Researcher: A tryptophan sits on a strand of our target, 3-demethylubiquinone-9 3-methyltransferase, in a hydrophobic patch bordered by a helix and a loop that each carry a lysine. The binder is a nanobody, and both chains are numbered sequentially, without an antibody scheme.

The target sequence is: MDSARVHNFTFNEAISFMVHCEMQEEIDYYWGKLSADPKAEQCGWLKDKYGLSWQIVPTVMEEMLRDRDKKRLARVTEAFLKMKKFDIEVLKKAYKGESGA

The starting nanobody is: QVQLVESGGGLVQAGGSLRLSCAASGRTSSIKFMGWFRQAPGKEREIVGAIDWNSDNTYYADSVRGRVTISRDYAQNTVYLQMNSLKPEDTAVYYCAALVLPPSSSGSFSEIFDYWGQGTQVTVSS

A model of the two together, with the target as the first chain:
Amino acid sequence: MDSARVHNFTFNEAISFMVHCEMQEEIDYYWGKLSADPKAEQCGWLKDKYGLSWQIVPTVMEEMLRDRDKKRLARVTEAFLKMKKFDIEVLKKAYKGESGA
Amino acid sequence: QVQLVESGGGLVQAGGSLRLSCAASGRTSSIKFMGWFRQAPGKEREIVGAIDWNSDNTYYADSVRGRVTISRDYAQNTVYLQMNSLKPEDTAVYYCAALVLPPSSSGSFSEIFDYWGQGTQVTVSS
Repeated sequence: MDSARVHNFTFNEAISFMVHCEMQEEIDYYWGKLSADPKAEQCGWLKDKYGLSWQIVPTVMEEMLRDRDKKRLARVTEAFLKMKKFDIEVLKKAYKGESGA
Repeated sequence: QVQLVESGGGLVQAGGSLRLSCAASGRTSSIKFMGWFRQAPGKEREIVGAIDWNSDNTYYADSVRGRVTISRDYAQNTVYLQMNSLKPEDTAVYYCAALVLPPSSSGSFSEIFDYWGQGTQVTVSS
């Protein structure tokens, strides 16, 4: 994933379905239910057993990515680029400038 | 719980068209995604396409892309599969399926979609 994709994360026109989650428990549930190909897991994306692509996205992350503060955006971006399944607490700590768990 | 009933299957000549319907009943307010699947004799069940119930975003498998359209009638809780330019390879039992949100306590991790219809036969003759 490159920097251009970060700027368009939530407005992707790709043929995928997006699940908006408020809580980590919802992310964990849909990730476990849907993901069938470990090699496709990246930055909130997964592929199911039928070949359909999904994005499991925390609603708070969409707010973070709209922030104009370049330092906060850079920290959140660096954090999520290392993730497969999103971890809300790690994203929040990166956003605030704290070290991720 | 959600019940799904397919209809509209039948015999059609190659090159023809057919429209399948899937009527949902029960706790339909929980449905967020609907899918169409098919299973030909001796083959595994495969996805035909899917629709996000609220946004109307659709997905189509490569084998049918450009020949099918999924649409819905929200008021009647019905999803449609319009199939055009049918080929003998499209012969199969067609199933509709629903994925509910928020999570269902009865969900199975071995099945992505929570509820399934009994299927309707489509036969395409040459």

How do they meet?

Modeller: Every structure here is computed, and every verdict on binding is predicted from a modelled interface, not measured. That tryptophan, target W54, lies against binder F33 and L99. CDR2 covers target F17, framework residues meet target Y50, and CDR3 runs along the helix from target Y29 to L34.

Researcher: The first step is A50→F in CDR2, where the alanine rests against target F17. What happens?

Modeller: Predicted binding is reduced. The variant has no reliable placement on the target, so its contacts are unknown. A phenyl ring may need more room than this methyl-sized spot offers. A50 stays.

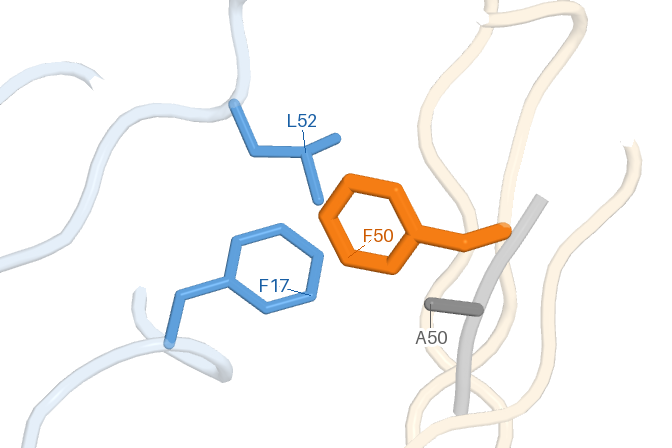
Binder A50→F near target F17 and L52, with the old side chain gray, the new one orange and target residues blue. The close-ups each come from a single predicted structure, whose polar contacts are dashed; the text counts only contacts that most of the models share.

Researcher: Nearby, binder D52 only grazes target F17. How does D52→E fare?

Modeller: The calculation favors it, and it becomes the best design so far. E52 now lies against F17. Glutamate keeps the charge and adds a methylene, which probably gives it the reach to lay its carbon chain along the ring.

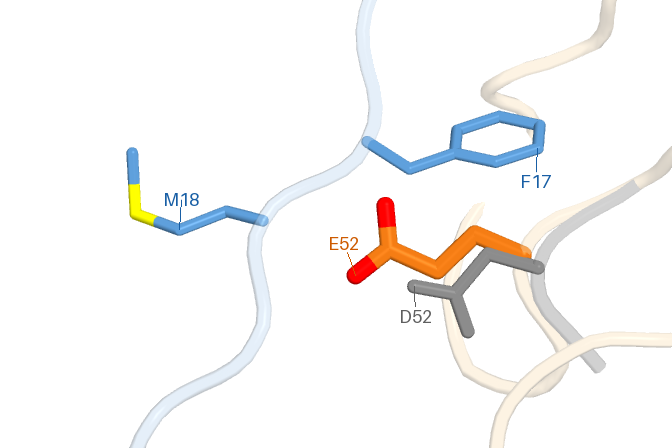
Binder D52→E beside target F17 and M18.

Researcher: In CDR3, I112 nestles among target L34, D48, K49 and Y50. What about I112→L?

Modeller: Predicted binding is greatly reduced, and no trustworthy bound arrangement emerges. Leucine has the same volume but branches farther from the backbone, so I infer that shape matters in this recess, beyond being hydrophobic.

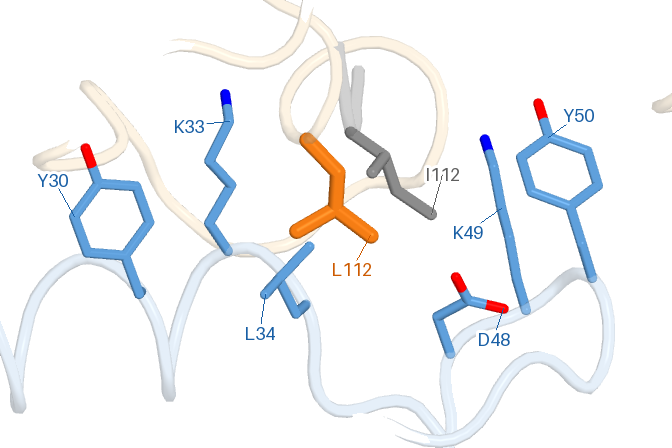
Binder I112→L, laid onto the earlier design's pose, among target L34, D48, K49 and Y50.

Researcher: P103, also in CDR3, leans on target Y29 and Y30 in the helix. What does P103→V do?

Modeller: It is strongly disfavored by the calculation, leaving the binder's position uncertain. Proline restricts the backbone and offers a ring that stacks well against tyrosine. Valine may lose both benefits despite its similar size.

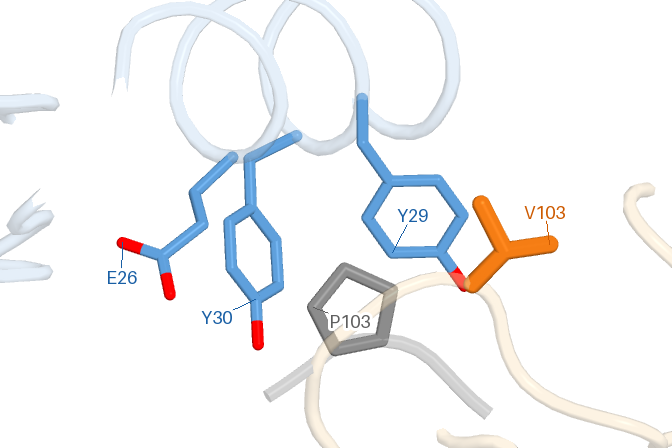
Binder P103→V with target E26, Y29 and Y30.

Researcher: And G107→A, where the CDR3 glycine just brushes target Y29?

Modeller: That replacement reduces predicted binding. A107 makes fuller contact with Y29, so the contacts don't explain the result. Perhaps the loop needs a backbone conformation that glycine adopts more easily.

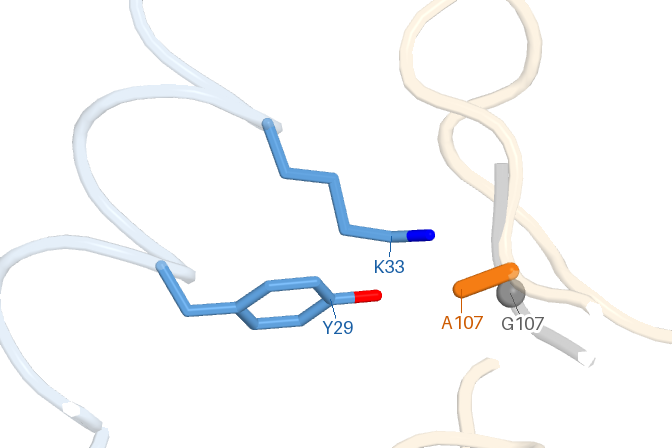
Binder G107→A near target Y29 and K33.

Researcher: In the best design so far, L101 of CDR3 touches target V19 and Y30. How is L101→F judged?

Modeller: Predicted binding is sharply reduced, with no dependable model of the complex. Leucine bridges a strand and the helix here, and a broader, rigid ring may not fit between them.

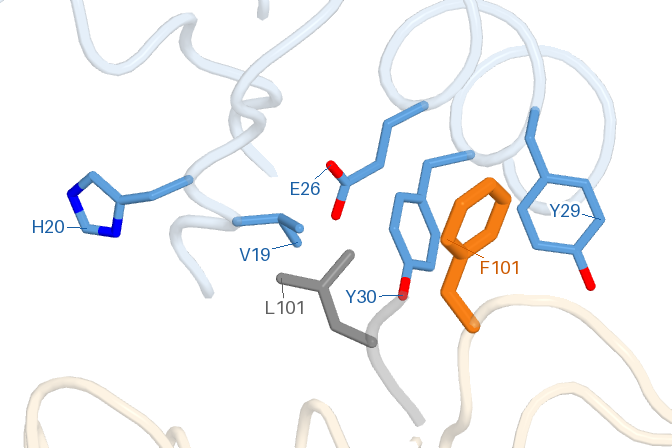
Binder L101→F with target V19, H20, E26, Y29 and Y30.

Researcher: S110 in CDR3 has only a glancing contact with target K49. What comes of S110→M?

Modeller: The calculation disfavors it. Methionine still only skims K49, so it probably adds hydrophobic surface with nowhere to bury it, while giving up a small side chain that suits water.

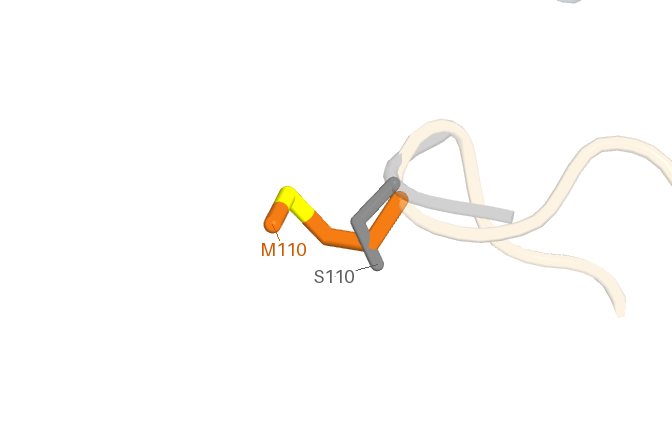
Binder S110→M, with no target residue close enough to be drawn.

Researcher: Over in CDR1, F33 lies across target F17, V19 and W54. What is the result of F33→N?

Modeller: Predicted binding is reduced. N33 keeps the contact with W54 but loses F17 and V19, while binder E52 gains a hydrogen bond to the backbone of target M18. That bond apparently cannot make up for a small amide covering less of the hydrophobic patch.

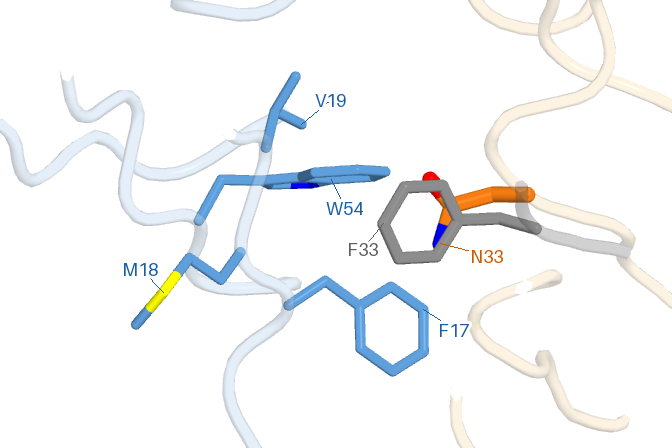
Binder F33→N facing target F17, M18, V19 and W54.

Researcher: The next step is P103→S, at the binder proline against target Y29 and Y30. What is predicted?

Modeller: A large reduction in predicted binding, and the variant cannot be placed with confidence. Since polar serine and hydrophobic valine fare alike, the likely loss is proline's own ring or its restraint on the backbone.

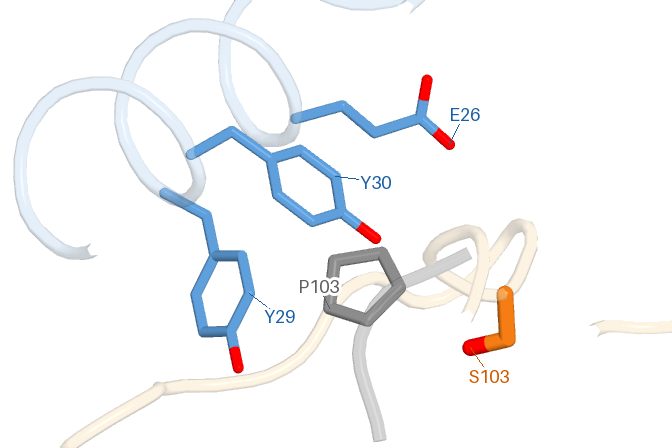
Binder P103→S, laid onto the earlier design's pose, with target E26, Y29 and Y30.

Researcher: Its neighbour P102 scarcely reaches target E26 and Y30. How about P102→S?

Modeller: The calculation strongly disfavors it, and no clear binding mode results. With so little direct contact to lose, I suspect this proline holds CDR3 in shape, which a more flexible serine would do poorly.

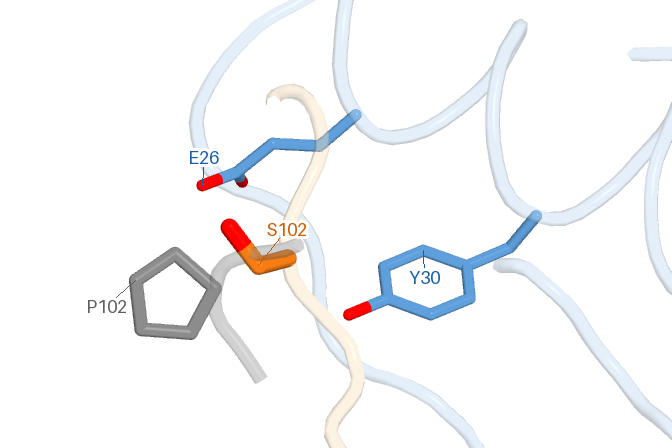
Binder P102→S, laid onto the earlier design's pose, near target E26 and Y30.

Researcher: What if the same proline, at the fringe of target E26 and Y30, undergoes P102→Y?

Modeller: Predicted binding is again greatly reduced, without a credible complex to inspect. Tyrosine offers much more surface, but presumably surface cannot stand in for a constrained backbone.

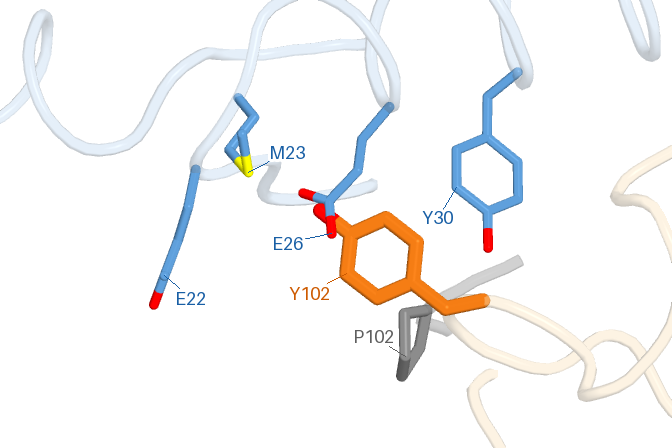
Binder P102→Y, laid onto the earlier design's pose, with target E22, M23, E26 and Y30.

Researcher: And P102→A, starting from those same faint contacts?

Modeller: It is disfavored by the calculation, though less severely. A102 lightly touches target Y29 and Y30, and the backbone of binder S110 gains a hydrogen bond to target K49. However, binder V100 loses its backbone hydrogen bond to Y30, and P103 comes away from both tyrosines. This supports the idea that P102 positions its neighbours. The best design so far still carries only D52→E.

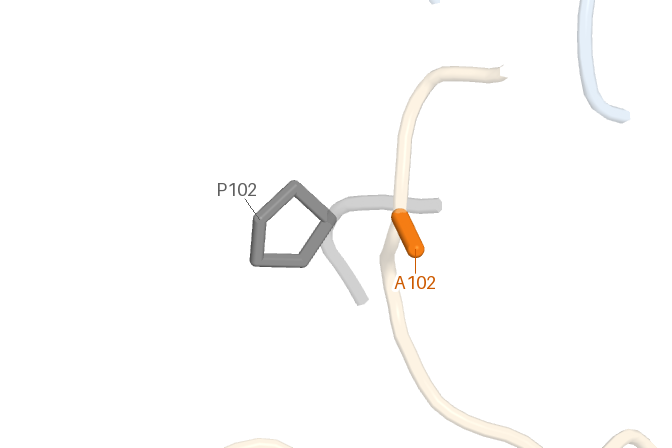
Binder P102→A, with the old binder laid onto the new pose and no target residue close enough to be drawn.

Researcher: Now I112→P, at the binder isoleucine surrounded by target L34, D48, K49 and Y50. How does it compare?

Modeller: Predicted binding is improved, and the replacement is carried forward. P112 touches the same target residues. Beside it, binder E111 gains a hydrogen bond to target Y50 and recovers the salt bridge to K49 seen in the starting design, while binder F113 settles against target W54. Unlike leucine, proline may fit the recess while setting the backbone so that both neighbours engage.

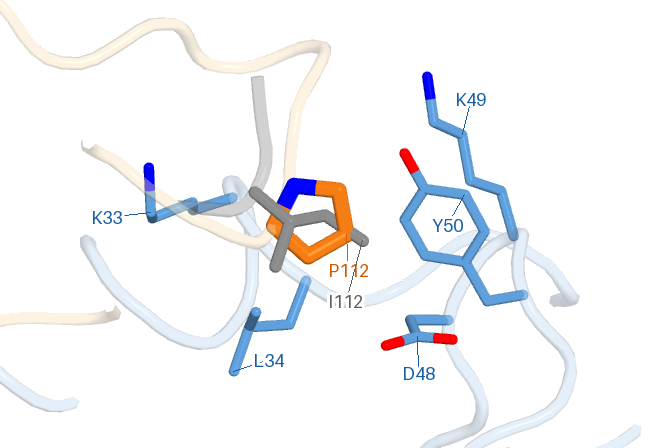
Binder I112→P among target K33, L34, D48, K49 and Y50.

Researcher: D114 in CDR3 forms a salt bridge with target K33. What follows from D114→G?

Modeller: It is heavily disfavored by the calculation, and the bound arrangement is left unresolved. Glycine removes the carboxylate that pairs with the lysine and also loosens the backbone. Either could be responsible. D114 stays.

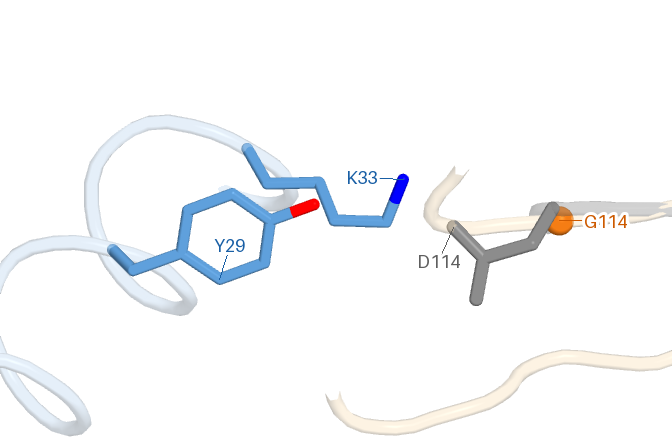
Binder D114→G, laid onto the earlier design's pose, near target Y29 and K33.

Researcher: L99 in CDR3 sits against target W54. What does L99→F give?

Modeller: This step improves predicted binding and joins the best design so far. F99 keeps W54 and also reaches target V19, Y30 and L34. Binder I47 and F113 gain contact with target L52, though binder F33 leaves target V19 and P112 leaves target K49. The ring probably fills hydrophobic space between the strands and helix that leucine leaves open.

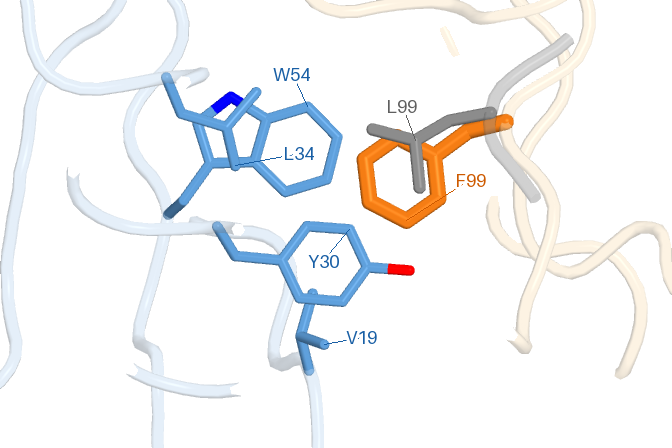
Binder L99→F with target V19, Y30, L34 and W54.

Researcher: F113 in CDR3 now rests on target L52 and W54. What about F113→Y?

Modeller: Predicted binding is greatly reduced. Y113 contacts target Y50 instead, and binder I47 loses L52 too. The added hydroxyl is probably costly to bury in this hydrophobic spot, displacing the ring. F113 stays.

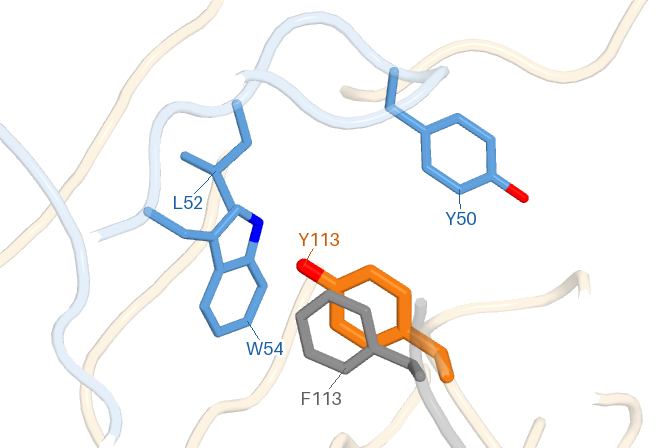
Binder F113→Y beside target Y50, L52 and W54.

Researcher: Which design is best overall?

Modeller: The one combining D52→E, I112→P and L99→F. Its predicted binding is greatly improved over the start, although confidence in its modelled interface is only moderate.

Its sequence is: QVQLVESGGGLVQAGGSLRLSCAASGRTSSIKFMGWFRQAPGKEREIVGAIEWNSDNTYYADSVRGRVTISRDYAQNTVYLQMNSLKPEDTAVYYCAAFVLPPSSSGSFSEPFDYWGQGTQVTVSS

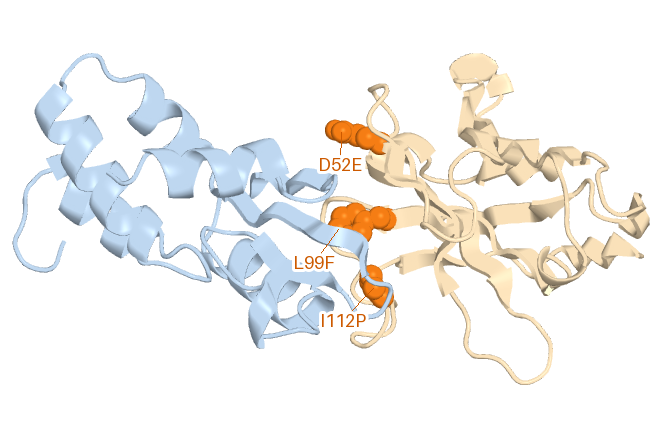
The whole final complex, with the target pale blue, the binder pale orange and side chains that differ from the start as orange spheres.

Researcher: So what does this target want from a binder?

Modeller: The predictions favor hydrophobic cover around target W54, supplied by phenylalanines at binder positions 33, 99 and 113. Leucine at 101 bridges target V19 and Y30. Near target F17 they favor a small alanine at 50, and glutamate over aspartate at 52, although E52 is not among the final model's main contacts.

In CDR3 they favor prolines at 102, 103 and 112 and glycine at 107, probably in good part for loop shape. Acidic side chains meet the bordering lysines, binder E111 with target K49 and binder D114 with target K33. Binder F37, R45 and I47 surround target Y50, and binder F109 lies along the helix, but no step tests those positions or E111.

The predictions argue against extra bulk at binder 50, 101 or 110, polar groups at 33 or 113, leucine at 112, removing the acid at 114, and replacing the prolines at 102 and 103, even where the residue hardly meets the target.